# Mutating a minibinder against 3-dehydroquinate dehydratase

Target, 3-dehydroquinate dehydratase: MKFTVVNGPNLNLLGLREPDLYGSLTLKQINQRLEQRASELGVELVFFQSNHEGDLVDALQKAGKETQGVILNAAAYTHTSVALRDAILCLEIPVIEVHLTNPQAREEFRQKSLIAAVCQGTVAGFGGASYLMALDWLALYKRE

Starting binder, 90 residues: MKEKTLEEIYKEEHEKQLENMKKKLGELIEEFLEEVEKLKESLKNPEKVSKKELKRQARKVILLKRMIKDVYEEYLLEKNSPPSPDLFIG

Co-folded model of the target and the binder:
């Protein structure tokens, strides 16, 4: 069983702003935690990150053909991208929307995700654990 | 009203994120307790649930326990980290 983790713009910068200010939470470290959990669950993961909307659309289409589920952090495109919304609508596999944080993105700008209504579910505000929770839920919904 | 520095903004958002994580952790604990009670009632009345449904209830209890642990560990990591602009990325 294989899932794709898709990360949108700027997520490649997590934990890289200042060498002296870096915490332990980089995108690489999130992916390493996900790989460890995937091994425990007996599933495989594919990781993809891009700042470009079209690349993310293409990655979703590829995931639809090659995998059984998607964990998606669309970052800023969550609030603006009809293209990602439409790409998700065309998929026959579940997409779980994830976010590292919650209150600021939802209270003041746009109020709603353009993506959430077309996803299977949303996990937000748990930092890196949001991805782990999404992975656990995807594994729980195996047909077997 | 004085304008806030970027550092003050980061500190305020960091505190909001910690409070949100505590709130969501409490919600997970409540859901865990509800699912434990559901499983307990199913074990008392096994004729009213299938064996497949009983296994699913037990598995959900185990997964909620794991989620509580993951969120608590992430909360501790966030609490022990300095405020940073990473909170605005996603």
């Amino acid at each position: 069983m294989k899932f794709t983790v898709v990360n949108g713009p700027n997520l490649n910068l997590l934990g890289l702003r200042e060498p002296d200010l870096y915490g332990s939470l980089t995108l690489k470290q999130i992916n390493q935690r996900l790989e460890q959990r995937a091994s425990e669950l007996g599933v495989e993961l594919v990781f993809f990150q891009s700042n470009h909307e079209g690349d993310l659309v293409d990655a979703l289409q590829k995931a639809g053909k090659e995998t059984q589920g998607v964990i998606l952090n669309a970052a800023a495109y969550t609030h603006t991208s009809v293209a990602l919304r439409d790409a998700i609508l065309c998929l026959e596999i579940p997409v779980i929307e994830v976010h590292l944080t919650n209150p600021q993105a939802r209270e003041e700008f746009r109020q709603k995700s353009l993506i959430a209504a077309v996803c299977q579910g949303t996990v937000a505000g748990f930092g890196g654990a949001s991805y782990l929770m999404a992975l656990d839920w995807l594994a729980l919904y195996k047909r077997e | 009203m004085k304008e806030k520095t970027l550092e003050e903004i980061y500190k305020e958002e960091h505190e909001k994120q910690l409070e949100n994580m505590k709130k969501k952790l409490g919600e997970l604990i409540e859901e865990f307790l509800e699912e434990v009670e559901k499983l307990k009632e199913s074990l008392k009345n096994p004729e009213k649930v299938s064996k497949k449904e009983l296994k699913r209830q037990a598995r959900k209890v185990i997964l909620l326990k794991r989620m509580i642990k993951d969120v608590y560990e992430e909360y501790l990591l966030e609490k022990n980290s300095p405020p940073s602009p990473d909170l605005f990325i996603g």

The target site includes a helical face around Met133 and Trp137, the nearby Arg33 and Arg37, a loop from Gly125 to Gly127, and a region around Leu14, Tyr22 and Thr101. All structures and binding effects here come from computation, and none has been measured.

The binder has two long helices and a tail loop, and it starts without a reliably modelled position on the target. Each candidate mutates the incumbent, the best design so far. Mutated positions always belong to the binder, and the residues they touch belong to the target.

## Asn20Met and Asp70Met

Asn20 lies in the first helix and Asp70 in the second, neither with known contacts. The pair gives a worse predicted binder, so the start remains the incumbent. The candidate also lacks a dependable pose, leaving no contacts to explain the result.

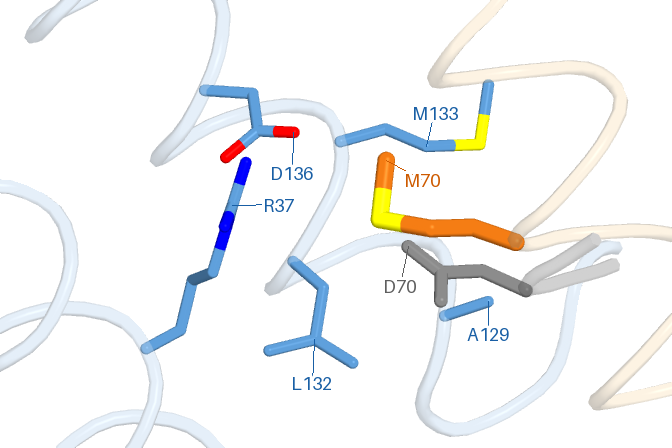
Asp70Met near target Arg37, Leu132, Met133 and Asp136, with the old side chain gray, the new one orange and target residues blue. These views use one predicted model apiece and draw its polar contacts as dashes; the text counts only contacts that most of the models share.

## Asn20Lys, Lys24Gln, Pro85Asp and Gly90Ser

These mutations affect the first helix and the tail, whose partners are unknown. The modelled hold on the target is looser, and they are dropped. Placement stays too uncertain to suggest a cause.

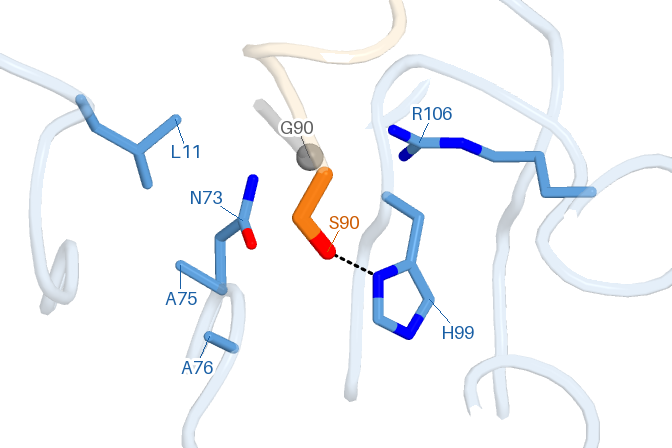
Gly90Ser near target Leu11, Asn73, His99 and Arg106.

## Glu13Gln and Asp70Lys

Each helix gives up an acid with no established partner. The candidate is predicted to bind less strongly and is discarded. Even reversing the charge at position 70 yields no convincing pose here.

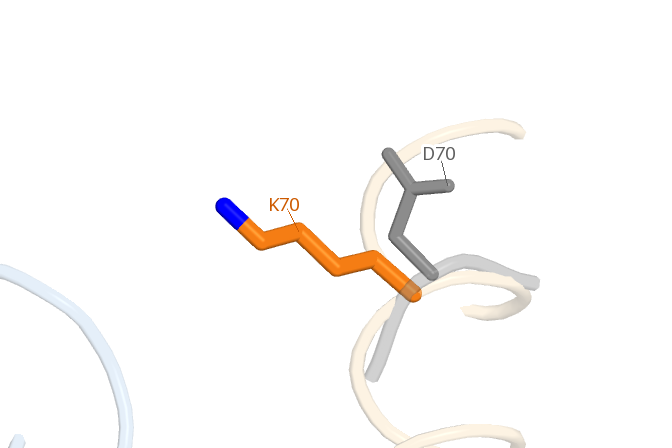
Asp70Lys, with the old binder laid onto the new pose and no target residue close enough to draw.

## Leu63Met and Asp70Ser

Both positions sit in the second helix, still without defined contacts. Predicted binding increases, and this becomes the incumbent.

A credible pose now appears. Met63 lies against target Asp136, Trp137 and Leu140, while Ser70 hydrogen-bonds to Arg37 and touches Leu132. Flexible methionine may mould to this largely nonpolar patch, and serine may suit a tight spot, though neither mutation is tested alone.

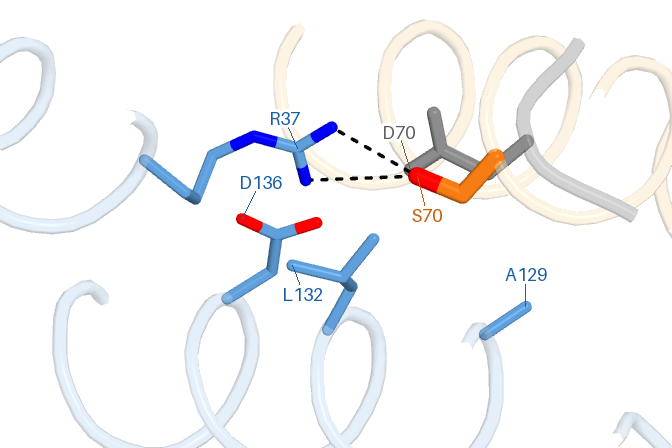
Asp70Ser beside target Arg37, Ala129, Leu132 and Asp136.

## Met67Trp and Phe88Tyr

Met67, in the second helix, rests on target Met133 and Asp136. In the tail, Phe88 hydrogen-bonds through its backbone to Arg106. The result is a better predicted binder, and both mutations stay.

Trp67 extends the packing to Trp137 and hydrogen-bonds to the Met133 backbone. Its indole offers both a broad face and an NH donor, a plausible advantage here. Tyr88 adds packing on Thr101 and Arg106, so it may contribute too.

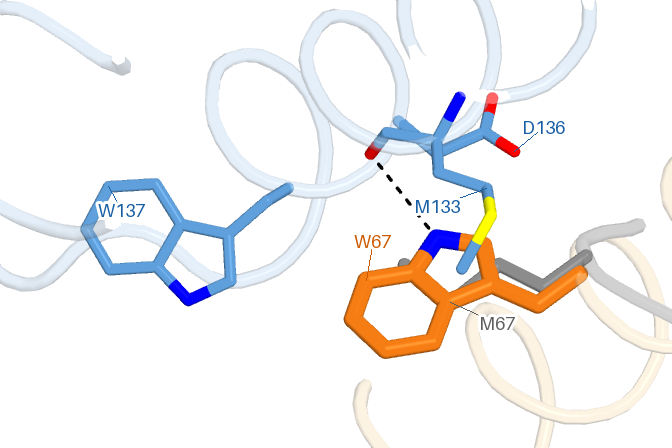
Met67Trp beside target Met133, Asp136 and Trp137.

## Gln17His and Ala58Gly

Gln17, in the first helix, hydrogen-bonds to the backbone of target Leu100 and Gly125. Ala58, in the second, has no lasting contact. The computed hold is firmer, making this the incumbent.

His17 trades those bonds for packing on Thr101 and Gly125, where a flat ring may fit well. Gly58 stays clear of the target, but neighbouring binder Arg59 gains a bond to the Leu140 backbone, so the cause is ambiguous.

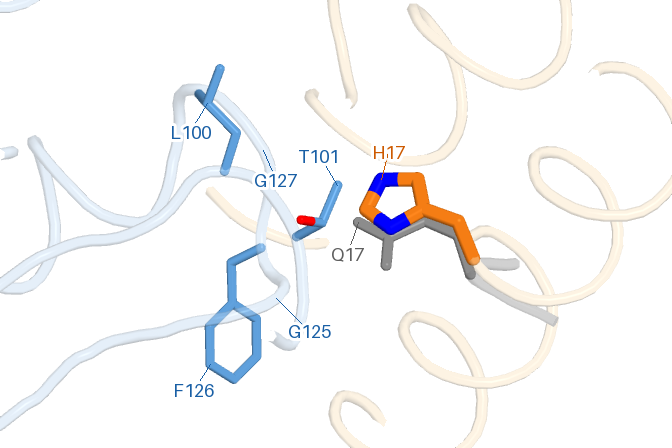
Gln17His beside target Leu100, Thr101, Gly125 and Phe126.

## Asp86Gln and Gly90Leu

In the tail, Asp86 touches target Leu14, hydrogen-bonds to the Gly15 backbone and forms a salt bridge with Arg17. The backbone of Gly90 bonds to His79. The candidate is expected to bind about as strongly as the incumbent, which stays.

Gln86 keeps only the Leu14 contact, while Leu90 packs against Asn10, Leu11 and Leu14. New packing may offset the lost polar bonds.

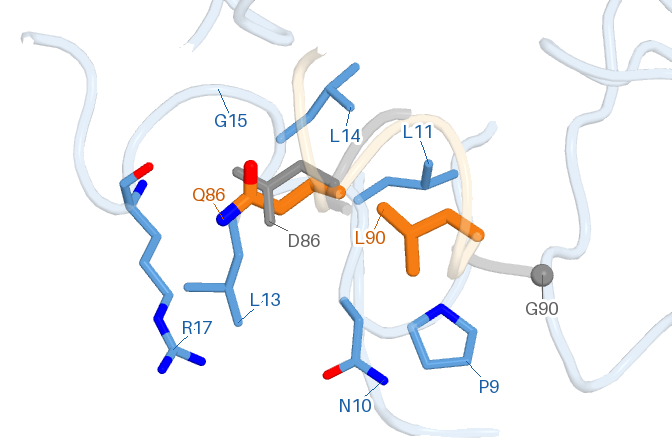
Gly90Leu and Asp86Gln near target Asn10, Leu11, Leu14, Gly15 and Arg17.

## Lys24Gly, Leu28Ile, Leu39Phe and Tyr88Phe

In the first helix, Lys24 touches target Phe126 and bonds to the Ala124 backbone, Leu28 grazes Phe126 and Met133, and Leu39 has no regular partner. Tyr88 contacts Thr101 and Arg106. Computed binding rises, and all four are carried forward.

Ile28 now packs properly on Phe126, perhaps helped by the room Gly24 leaves. Phe39 makes no steady contact. Phe88 retains the tyrosine's contacts, suggesting that the hydroxyl is dispensable.

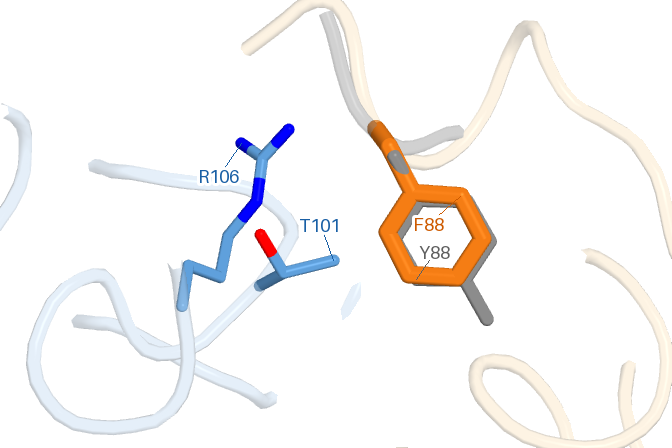
Tyr88Phe beside target Thr101 and Arg106.

## Lys60Arg and Asp86Ile

Lys60, in the second helix, leans on target Tyr141, and Asp86 engages Leu14, Gly15 and Arg17. The prediction is essentially no change in binding, so neither is kept.

Arg60 only brushes Tyr141. Ile86 exchanges the polar bonds for packing on Leu13 and Leu14. Once again, the salt bridge at position 86 looks replaceable.

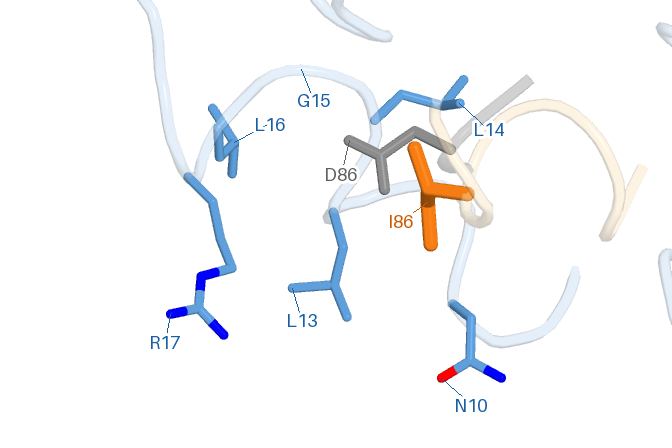
Asp86Ile near target Leu13, Leu14, Gly15 and Arg17.

## Glu74Asp and Asp86Phe

Glu74, in the second helix, pairs with target Arg33, lies across Gly127, Gly128 and Ala129, and hydrogen-bonds to the Gly128 backbone. Asp86 holds Leu14, Gly15 and Arg17. The modelled hold is far looser, and the incumbent stands.

Asp74 keeps the salt bridge and bonds to the Gly128 and Ala129 backbone, but loses Gly127. Phe86 touches the same leucines as the tolerated isoleucine. Suspicion therefore falls on the shorter acid, although phenylalanine's bulk could also matter.

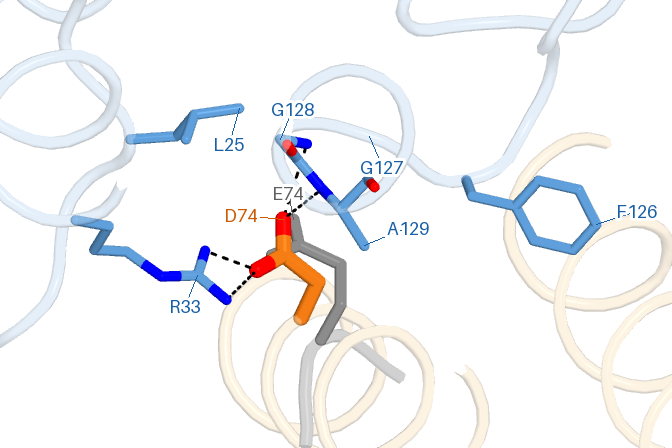
Glu74Asp beside target Arg33, Gly127, Gly128 and Ala129.

## Met63Arg and Pro83Ala

Met63 nestles against target Asp136, Trp137 and Tyr141, while Pro83, in the tail, skims Tyr22. The candidate is predicted to bind far less strongly and is set aside.

It no longer has a reliable pose. Burying a charge against aromatic rings may be costly even with Asp136 nearby, and losing proline may also loosen the tail.

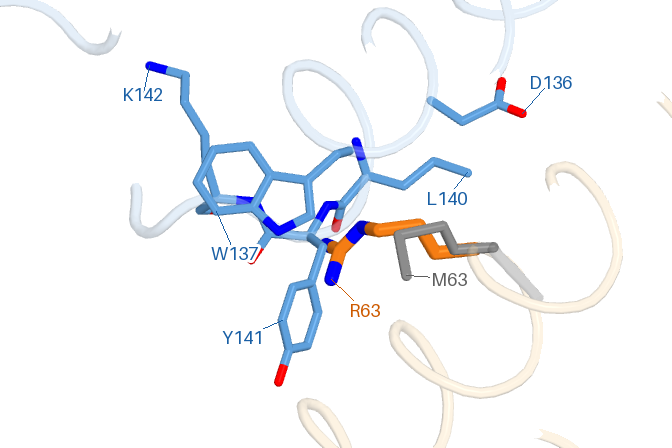
Met63Arg, laid onto the earlier design's pose, near target Asp136, Trp137, Leu140 and Tyr141.

## Arg66Lys and Pro82Val

Arg66, in the second helix, pairs with target Glu40 and touches Asp136, but sits near the like-charged Arg37. Pro82, in the tail, rests on Leu21 and Tyr22. Predicted binding stays about level, and the incumbent is retained.

Lys66 touches Asp136 and Leu140, shedding both the salt bridge and the close repulsion, which may cancel. Val82 preserves the proline's packing.

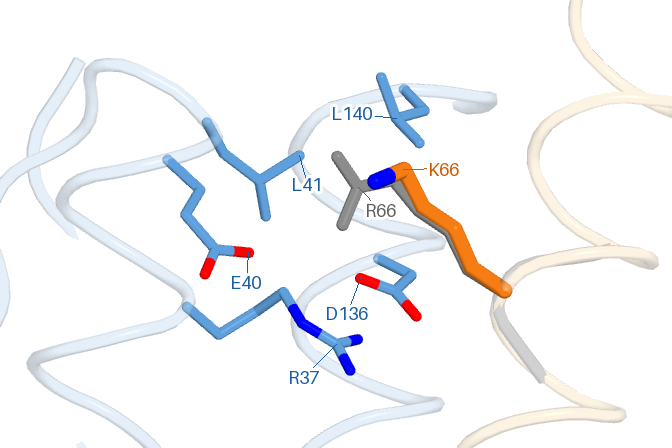
Arg66Lys near target Arg37, Glu40, Asp136 and Leu140.

## Gly24Val, Arg66Phe, Glu78Asp and Phe88Trp

Gly24 grazes target Phe126, and Glu78, in the second helix, grazes Gly127 and Gly128. Arg66 sits among Arg37, Glu40 and Asp136, and Phe88 contacts Thr101 and Arg106. Together these give a worse predicted binder and are dropped.

Val24 reaches Phe126, but binder Ile28 loses it, hinting at crowding. Phe66 packs on Arg37, Asp136 and Leu140 without polar bonds. Asp78 loses touch, and Trp88 adds no new partner. No single cause is isolated.

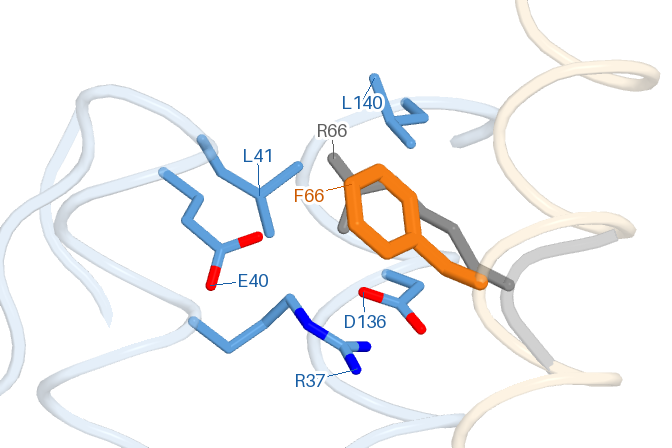
Arg66Phe near target Arg37, Glu40, Asp136 and Leu140.

## His17Gln, Gly58Leu, Val71Tyr and Glu78Ser

His17 rests on target Thr101. In the second helix, Gly58 has no steady partner, Val71 packs on Phe126 and Met133, and Glu78 brushes Gly127 and Gly128. The computed hold is much looser, so the incumbent remains.

Gln17 regains its bonds to the Leu100 and Gly125 backbone, while Leu58 and Ser78 make no lasting contact. Tyr71 keeps Phe126 but loses Met133, and may be too large for valine's niche.

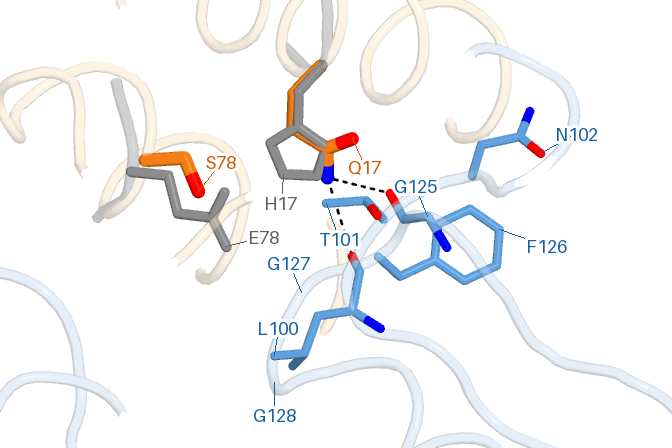
His17Gln and Glu78Ser near target Leu100, Thr101, Gly125, Gly127 and Gly128.

## Arg66Ser and Leu87Ile

Arg66 pairs with target Glu40 and touches Asp136 while crowding the positive Arg37. Leu87, in the tail, just reaches Leu100 and Thr101. The candidate is expected to bind more strongly and takes over as incumbent.

Ser66 hydrogen-bonds to Arg37 and Asp136, although binder Ser70 gives up its own Arg37 bond. A hydroxyl can both donate and accept, which probably suits these oppositely charged neighbours. Ile87 settles on Thr101 and may share the credit.

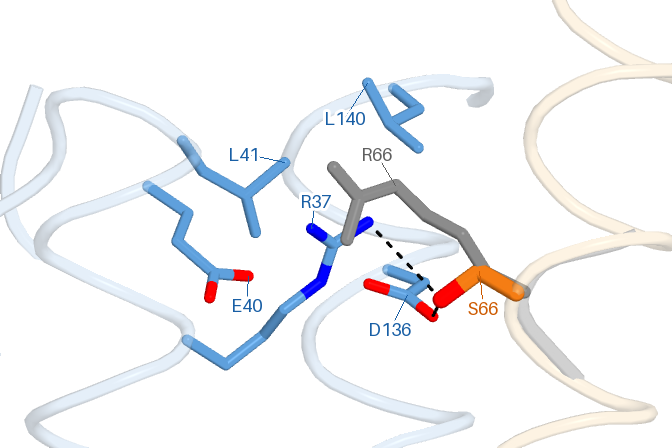
Arg66Ser near target Arg37, Glu40, Asp136 and Leu140.

## Ser66Asp and Glu74Asp

Ser66 links target Arg37 and Asp136, while Glu74 spans Arg33 and the stretch from Gly127 to Ala129. Predicted binding falls sharply, and neither mutation is kept.

Asp66 forms a salt bridge with Arg37 but loses Asp136, which it may repel. Asp74 keeps Arg33 and bonds to the Ala129 backbone, yet loses the packing along that stretch. Both candidates carrying Glu74Asp show large predicted losses, suggesting that glutamate's length matters beyond its charge.

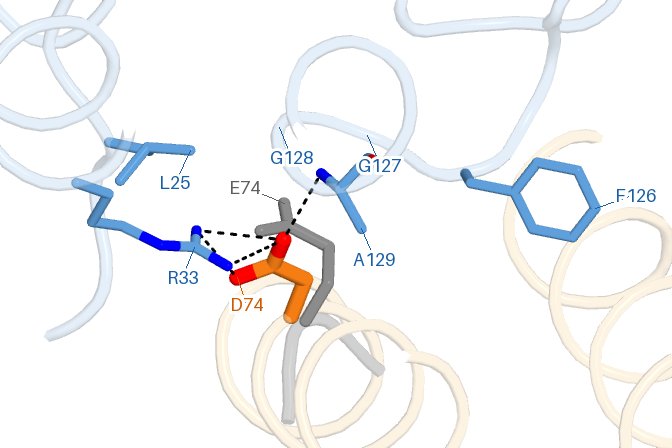
Glu74Asp beside target Leu25, Arg33, Gly127, Gly128 and Ala129.

## The best design

The Arg66Ser and Leu87Ile candidate is best overall, with a confidently modelled interface and far better predicted binding than the start. It also carries Gln17His, Lys24Gly, Leu28Ile, Leu39Phe, Ala58Gly, Leu63Met, Met67Trp and Asp70Ser.

Final sequence: MKEKTLEEIYKEEHEKHLENMKKGLGEIIEEFLEEVEKFKESLKNPEKVSKKELKRQGRKVIMLKSWIKSVYEEYLLEKNSPPSPDIFIG

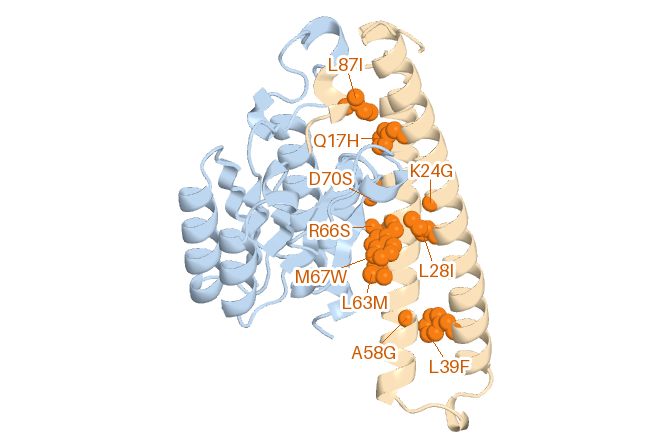
The final complex, with the target pale blue, the binder pale orange and side chains that differ from the start as orange spheres.

## What this target wants

The predictions favor an interface carried by the binder's second helix. Met63 and Trp67 supply large, uncharged side chains for the target surface around Met133, Trp137 and Tyr141, and compact Val71 fits against Phe126 and Met133. Small hydroxyl side chains suit positions 66 and 70, near target Arg37, Asp136 and Leu132. Position 74 appears to need glutamate, long enough to pair with Arg33 while lying across Gly127 to Ala129.

In the first helix, the predictions favor His17 against target Thr101, and Ile28 against Phe126 with little bulk at position 24. The tail is more forgiving, accepting several side chains at positions 82, 86 and 88, with Ile87 packing on Thr101.

They disfavor a charge at position 63, an acid or aromatic ring at 66, a long side chain at 70, a bulky one at 71 and a shortened acid at 74. Every candidate combines mutations, so these preferences remain inferences, with the Glu74 case strengthened by its recurrence.